Substitutions in a minibinder against a bacterial cofactor biosynthesis protein

The target is a bacterial dinitrogenase iron-molybdenum cofactor biosynthesis domain-containing protein.

Target sequence: MKIAMPIFQDRISPRFDFSPEMWIIEVEGEEVVRKETFSTLNLNPHQRMEQLTFNGVDKLICGGIDRFSARELGGRGIEVIQDVIGEAEVVLDQFVKGTLRPGCRCERRQRRRCGWKRGFLLEKK

Starting binder sequence: DNYMEKLVRNFLIFQKKVIKKLDKDSDVYKKAKKIYNETKKEAKKGKKMDVEKLVDLYDEFDEVIEELEKAYEVYKEVILYDNQ

In silico complex, binder last:
């Protein structure tokens, strides 16, 4: 199984279309067997989708993504696990162990990502 | 820095393309223009751009697109077919 994770400053990127890096990770059972890093610095959202399709990605683990982009990826056979927050290695470990919790609990009227403001504070380390 | 400046420049171009397709008398047009002006203001900060503010602006503009009467058609035209 191959998964993709958009990365910003060693964390899951706050946005799918925001990340300068993409991890493409091959998982067998509960084991990471391959991990590759690709630059997405100059890729528009369509080109990012093409990269995932070309690499045979089965699942995308990401932060924010608009519903139409998620629909397009779903139509390409890519499951989207959205609104994920955290350090990239921690999120990867949670995924392979089956403990990752998809979805954000943030209230829409506040227009804030749950936990993302705290994550951005950690970008200073 | 250079990535963030390039990113916001492309975002402004994308916003402008979407706004060009909106009815100037609509509430969604007014909302889109407000977000565009806020994005321009943030972009002028250069290296002092606030990443959390930019993320909020991306999220707000997604709502603009999703509120359009022909939202998926606009998305396809601007995001999928116009790769600029």
């Amino acid at each position: 199984m191959k998964i993709a994770m958009p990365i910003f400053q060693d964390r899951i990127s706050p946005r799918f279309d925001f990340s300068p890096e993409m991890w493409i990770i091959e998982v067998e059972g509960e084991e990471v067997v391959r991990k590759e890093t690709f630059s997405t610095l100059n890729l528009n959202p369509h080109q990012r989708m093409e990269q995932l399709t070309f690499n045979g990605v089965d699942k995308l683990i990401c932060g924010g993504i608009d519903r139409f982009s998620a629909r397009e990826l779903g139509g390409r056979g890519i499951e989207v696990i959205q609104d994920v927050i955290g350090e990239a290695e921690v999120v990867l470990d949670q995924f392979v162990k089956g403990t990752l919790r998809p979805g954000c609990r943030c209230e829409r009227r506040q227009r804030r990502r749950c936990g993302w403001k705290r994550g951005f504070l950690l970008e200073k380390k | 820095d250079n990535y963030m400046e390039k990113l916001v420049r492309n975002f402004l171009i994308f916003q402008k393309k979407v706004i060009k397709k909106l009815d100037k008398d609509s509430d969604v047009y007014k909302k889109a223009k407000k977000i565009y002006n806020e994005t321009k203001k943030e972009a002028k900060k250069g290296k002092k751009m606030d990443v959390e503010k930019l993320v909020d602006l991306y999220d707000e503009f997604d709502e603009v697109i999703e509120e359009l009467e022909k939202a998926y058609e606009v998305y396809k035209e601007v995001i999928l077919y116009d790769n600029q």

All structures and binding outcomes here are predictions, with no measured affinities behind them.

Design 1. E52F+A71G+L80A changes the starting binder's third and fourth helices, where E52 grazes target K117, A71 rests on target F68, and L80 meets target H46 and E72. The variant is predicted to bind far more strongly and becomes the best design so far. F52 lies against target W116, K117 and F120, while G71 nearly loses F68 and A80 keeps only H46. A ring plausibly suits that aromatic patch better than a carboxylate, but no substitution is isolated.

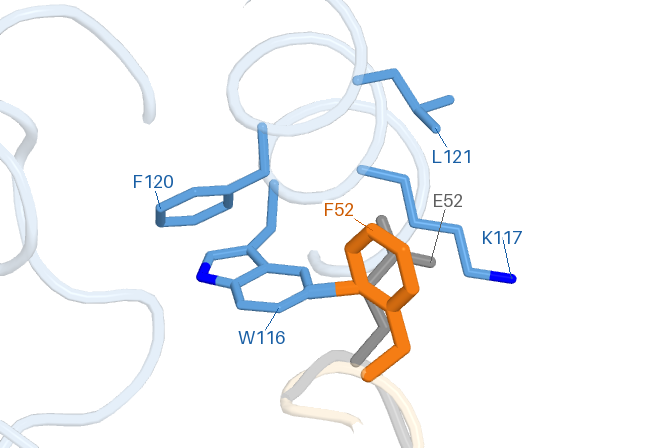
E52F beside target W116, K117 and F120, with the old side chain gray, the new one orange and target residues blue. Throughout, dashed lines are the polar contacts of just the one model drawn; a bond that most other predictions lack is treated as absent in the text.

Design 2. V51L+D59Y+D62N alters helix 3, where V51 touches target F8 and F18, D59 forms salt bridges with target R15 and R112, and D62 with target R15 and R108. Predicted binding is much worse, and the substitutions are dropped. The binder cannot be placed reliably, though removing both acids from an arginine-rich surface is a likely cost.

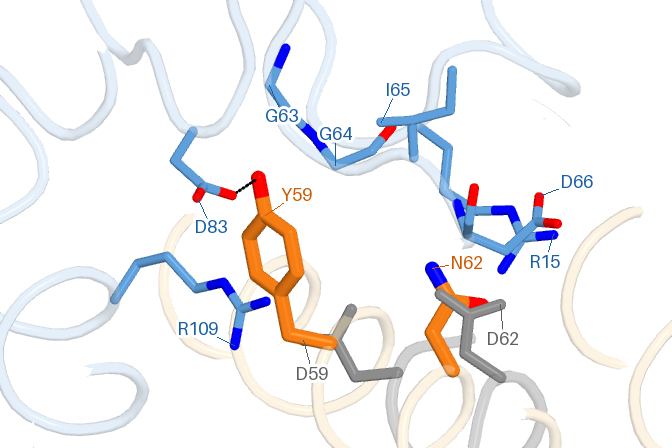
D59Y and D62N near target R15, G64 and D66.

Design 3. V51L+F52E+A80L enlarges the valine beside target F8 and F18 and restores the starting residues facing target W116 and H46. This neither helps nor hurts modelled binding, so design 1 stays. L51 keeps the valine's partners, E52 leaves the aromatic patch, and L80 regains target E72. Either the leucines compensate, or F52 explains less of the earlier gain than its contacts suggest.

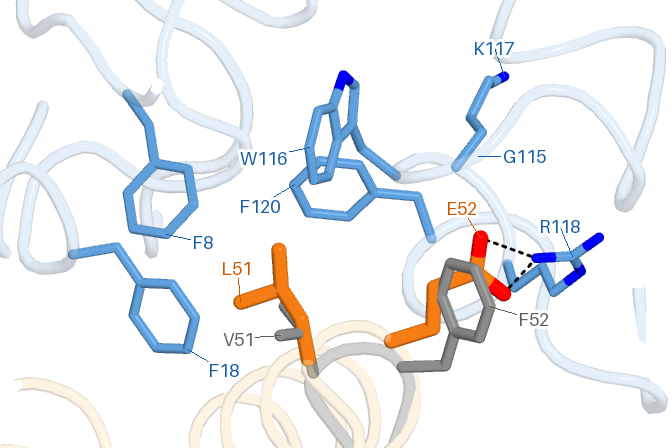
V51L and F52E with target F8, F18, W116 and R118.

Design 4. F52Y+E66G+K76I replaces the ring on target W116, a glutamate that engages target R108 and the R67 backbone, and a lysine brushing target E72. The variant is expected to bind far less strongly than design 1 and is set aside. Its placement is too uncertain to read contacts. Glycine could loosen helix 3, but the cause is unresolved.

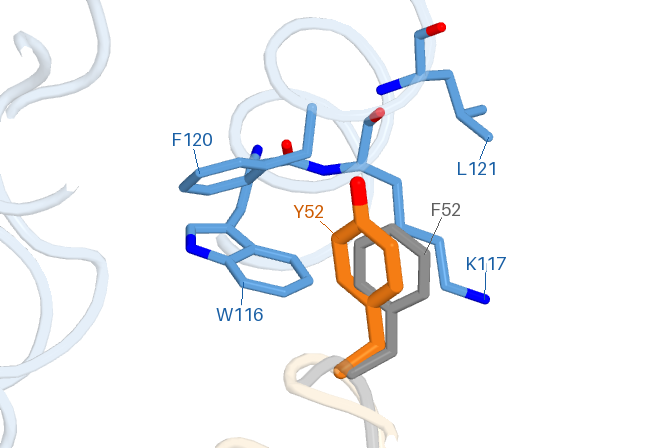
F52Y, laid onto the earlier design's pose, with target W116, K117 and F120.

Design 5. E66Q+N83Q neutralizes that same glutamate and lengthens a binder loop residue with no steady partner. The computed verdict is weaker binding, and neither is kept. Q66 still touches target R67 but loses the backbone hydrogen bond and the salt bridge to target R108, while Q83 skims target N44 and Q47. Binder D62 also loses R108 and F52 loses target F120, so the cost may be spread across the interface.

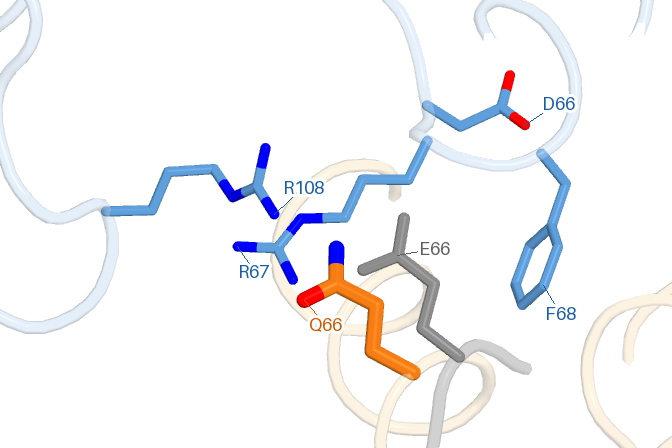
E66Q with target D66, R67 and R108.

Design 6. D56N+D59F+D62R removes acids along helix 3: D56 lightly touches target R109, and the other two pair with target R15 and nearby arginines. This badly hurts predicted binding, leaving design 1 in place. No dependable pose emerges. I suspect that trading negative charge for positive beside those arginines is unfavorable.

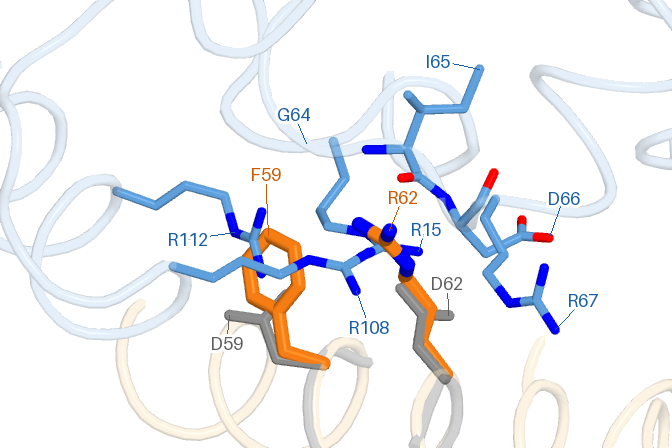
D62R and D59F, laid onto the earlier design's pose, with target R15, R108 and R112.

Design 7. In R9Y+Y81W+D82S, only Y81, in the binder's tail, starts with steady partners, target N44 and P45. The variant is predicted to bind less strongly than design 1 and is dropped. Y9 and W81 make no lasting contact, and S82 hydrogen-bonds to target N44. That bond may not repay the lost packing, which includes binder F52 on target F120 and A80 on target H46.

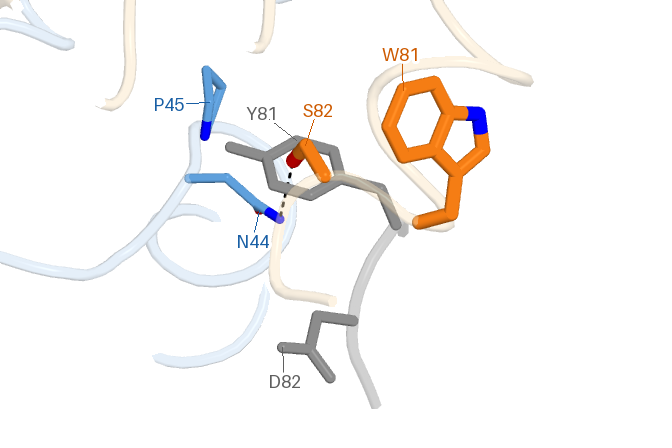
Y81W and D82S with target N44 and P45.

Design 8. F52S+D59Y removes the ring from target W116, K117 and F120 and the acid from target R15 and R112. Modelled binding is far worse, so design 1 stands. There is no trustworthy pose to inspect, but losing hydrophobic packing and charge pairing together may leave helix 3 poorly anchored.

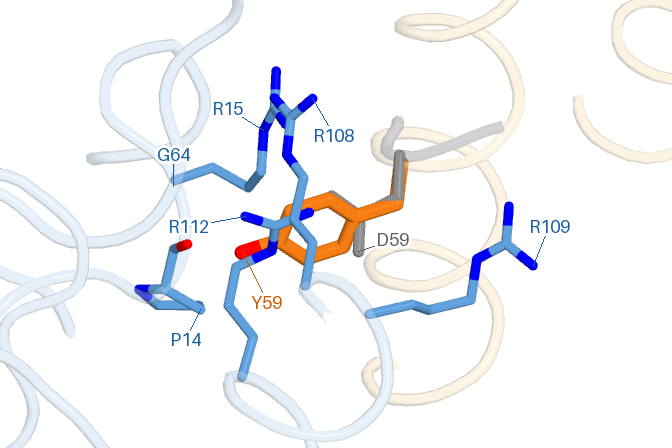
D59Y, laid onto the earlier design's pose, with target R15, G64 and R112.

Design 9. V55F+E66G+Y81F changes the valine against target P14, R15 and W116, the glutamate at target R67 and R108, and the tyrosine on target N44 and P45. The set makes little difference to predicted binding and is not kept. F55 reaches target F8, P14 and F18, G66 hardly meets R67, and F81 disengages. New aromatic packing may offset the losses; evidently neither binder E66 nor Y81 is indispensable here.

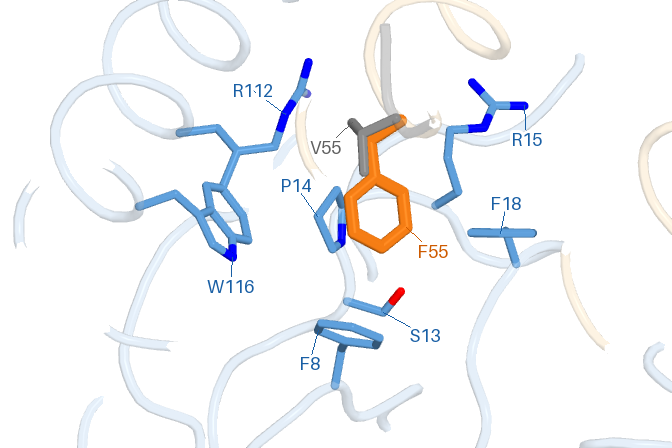
V55F with target F8, P14, F18 and W116.

Design 10. F52L+E60L+D82H replaces the ring at target W116, a glutamate grazing target R109, and a free tail aspartate. The variant is expected to bind less strongly than design 1 and is discarded. The binder shifts, and H82 settles against target P45 and F68, hydrogen-bonding to target H46, D66 and S69. L52 finds no steady partner and binder Y58 leaves target D17, so the tail's gains may come at the expense of helix 3.

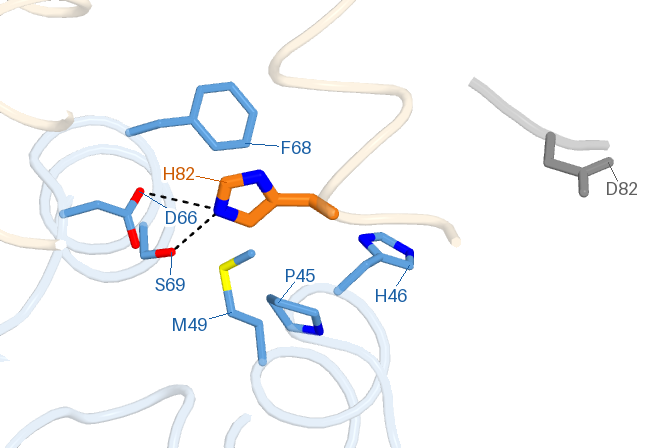
D82H, with the old binder laid onto the new pose, near target P45, H46, D66, F68 and S69.

Design 11. R9E+F52Y+Y81R reverses a charge without steady contacts, adds a hydroxyl to the ring at target W116, and replaces the tyrosine on target N44 and P45. The predicted verdict is worse, and design 1 remains. Y52 meets target R118 and L121 in place of the aromatic patch, while E9 and R81 hold nothing. The hydroxyl may fit that patch poorly, although its effect is not isolated.

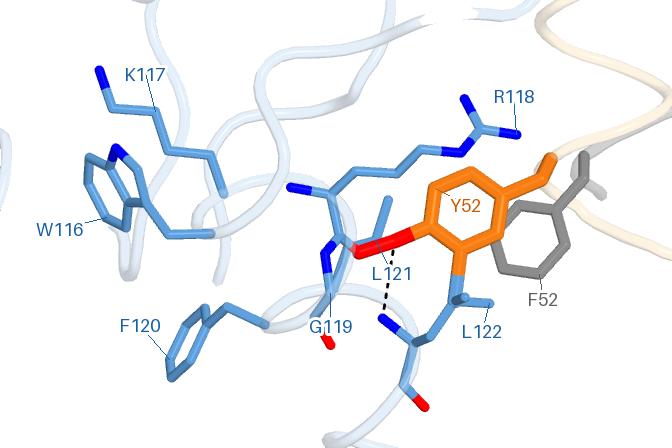
F52Y with target W116, R118, F120 and L121.

Design 12. K6I+V51L+D59Y changes the helix 1 lysine on target L41, the valine on target F8 and F18, and the acid paired with target R15 and R112. This helps computed binding and gives a new best design so far. I6 keeps L41, L51 adds target F120, and Y59 lies against target R15, G64 and R111, while binder D56 gains a salt bridge to target K117. Added packing probably outweighs the lost charge pairs. Unlike designs 2 and 8, this one keeps both F52 and D62, which may be why Y59 is accommodated.

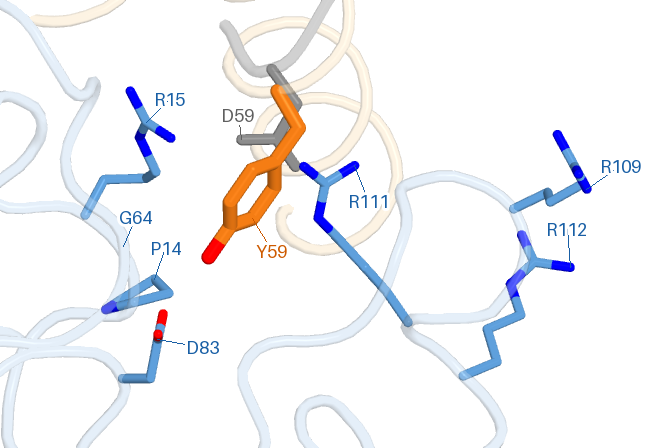
D59Y with target R15, G64, R111 and R112.

Design 13. In K53L+Y75F+A80L, K53 and A80 currently lack steady partners, while Y75 on helix 4 rests on target F68 and hydrogen-bonds to target S69. The variant is predicted to bind less strongly than design 12 and is dropped. The pose shifts: F75 keeps only F68, L80 meets target H46 and F68, and binder D56 loses target K117. The missing hydroxyl may have helped hold the binder in register.

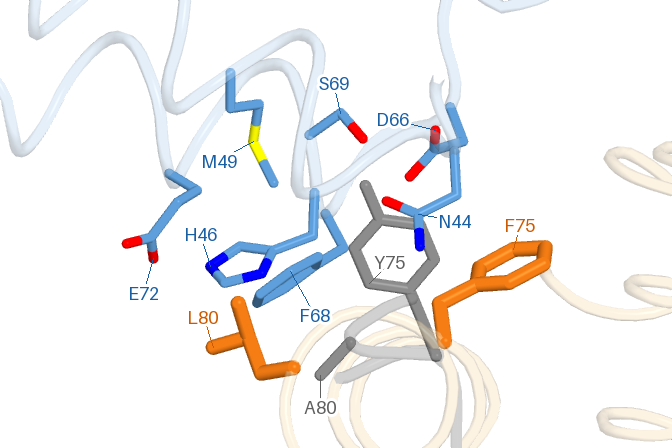
Y75F and A80L with target H46, F68 and S69.

Design 14. I65L+A80Y reshapes the helix 3 side chain on target F68 and enlarges the unengaged alanine on helix 4. Modelled binding improves, making this the best design so far. L65 keeps F68, Y80 lies against target H46 and E72 and hydrogen-bonds to the latter, and binder Y59 adds target R113. Tyrosine, offering both a ring and a donor for the carboxylate, is the likelier contributor, though the two substitutions are not separated.

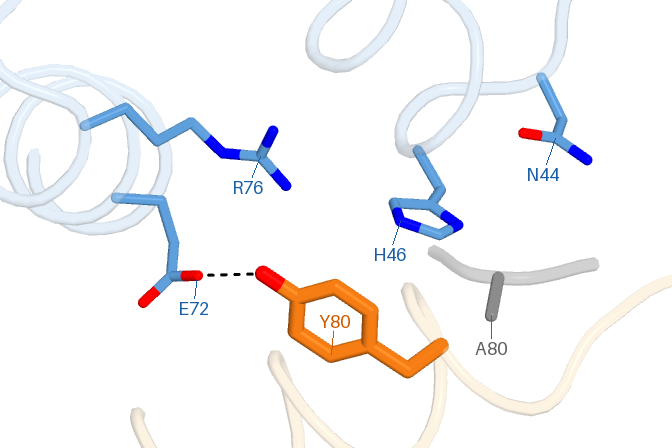
A80Y with target H46, E72 and R76.

Design 15. Y3K+M4E puts charges at the start of helix 1, where Y3 touches target P20 and L41 and M4 touches target F8 and F18. This neither helps nor hurts predicted binding, and design 14 is retained. Both new side chains keep the old partners, presumably through their aliphatic stems, and binder E63 gains a salt bridge to target R109.

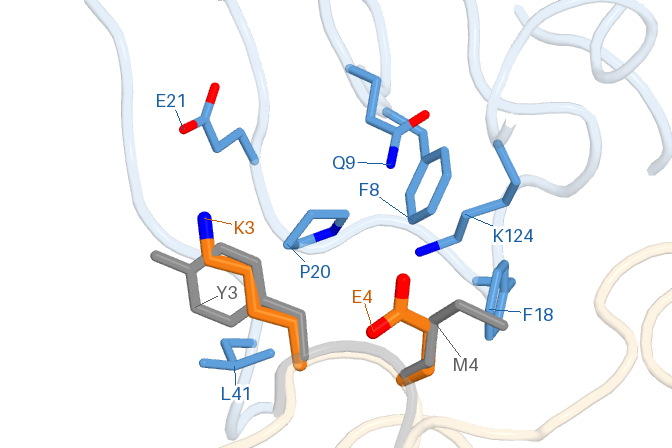
Y3K and M4E with target F8, F18, P20 and L41.

Design 16. Y3K+S26T+Y80L changes the tyrosine on target P20 and L41, a loop serine without steady contacts, and the tyrosine at target H46 and E72. The variant is expected to bind less strongly than design 14 and is not kept. K3 retains its partners, T26 has none, and L80 reaches only H46. Since Y3K is tolerated in design 15, losing the hold on E72 is the most plausible cause.

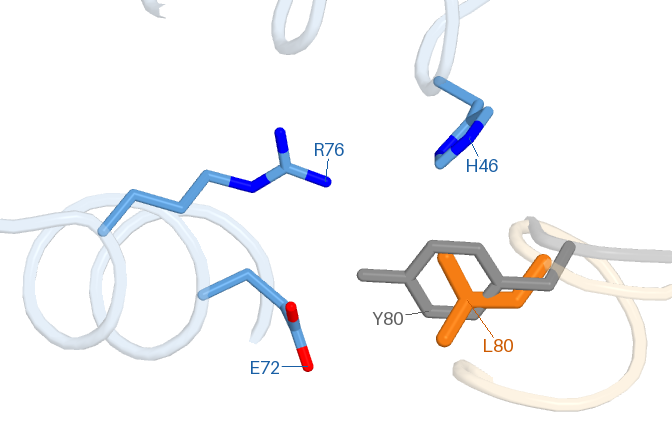
Y80L with target H46, E72 and R76.

Design 17. F11K+D62N+E67D alters two unengaged binder residues along with D62, which pairs with target R15 despite lying near the like charge of target D66. The computed verdict is worse, so design 14 stays. K11 forms a salt bridge with target D17, and D67 with target R108 and R109, but N62 loses R15 and binder L54, Y58 and Y59 each give up packing. The new charge pairs apparently cannot replace that central arrangement.

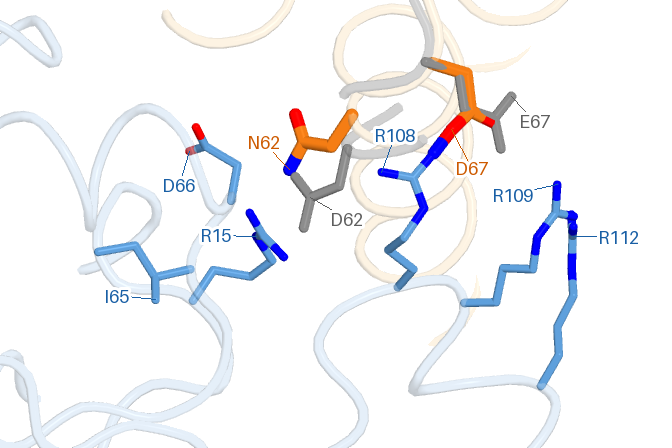
D62N and E67D with target R15, D66, R108 and R109.

Design 18. D62N+Y75F+Y80L changes the side chains that make polar links to target R15, S69 and E72, respectively. This greatly hurts predicted binding, and the set is dropped. All three still touch the target, at its D66, F68, S69 and E72, but their salt bridge and hydrogen bonds are gone. That suggests packing alone is insufficient across these positions.

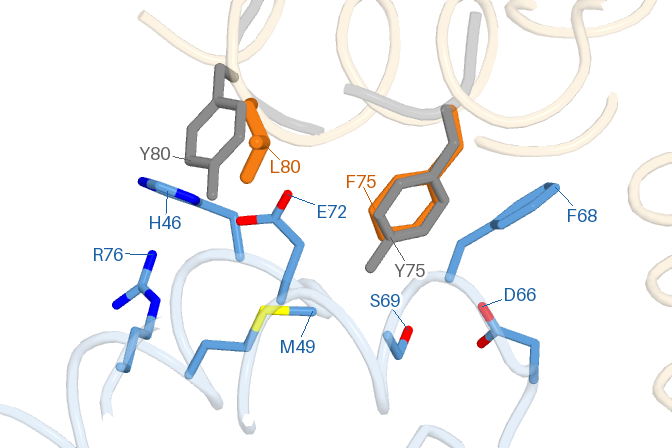
Y75F and Y80L with target H46, F68, S69 and E72.

Design 19. E63Q+I79L neutralizes an unpartnered helix 3 glutamate and moves the branch of the helix 4 side chain on target P45 and H46. The variant is predicted to bind less strongly than design 14 and is set aside. Q63 stays free, L79 trades H46 for target N44, and binder Y59 loses target R113. These small changes do not clearly explain the result.

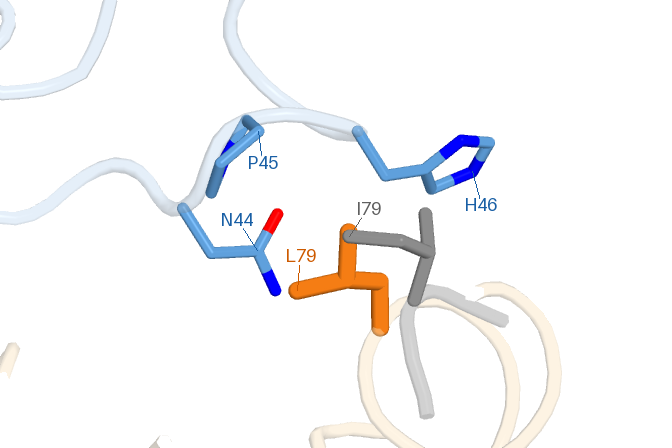
I79L with target N44, P45 and H46.

The best design overall is design 14, which carries K6I+V51L+E52F+D59Y+I65L+A71G+L80Y. It is predicted to bind far more strongly than the starting binder, and its interface is modelled with confidence.

Final binder sequence: DNYMEILVRNFLIFQKKVIKKLDKDSDVYKKAKKIYNETKKEAKKGKKMDLFKLVDLYYEFDEVLEELEKGYEVYKEVIYYDNQ

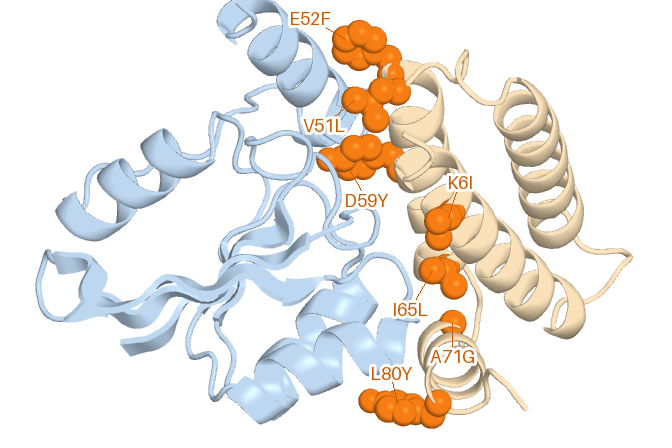
The whole final complex, with the target pale blue, the binder pale orange and side chains that differ from the start as orange spheres.

The predictions favor a binder that covers target F8, F18 and L41 with hydrophobic side chains, here M4, I6, L7, L51, L54 and Y58, although positions 3 and 4 accept long charged residues. Binder F52 and V55 extend this surface to target W116. Of the residues tried at 52, only phenylalanine is seen to engage W116 and F120, though one design with glutamate there holds level.

Polar contacts are favored at particular places: binder D62 against target R15, Y75 bonding to target S69, and Y80 bonding to target E72. Around them, binder L65 and Y72 cover target F68, I79 meets target P45 and H46, and position 59 can take tyrosine in the company of I6, L51, F52 and D62.

The predictions argue against neutralizing or reversing the charge at binder position 62, removing the tyrosine hydroxyls at 75 and 80, or adding peripheral contacts at the expense of helix 3 packing. Because every design changes several residues, these preferences are inferred from combinations.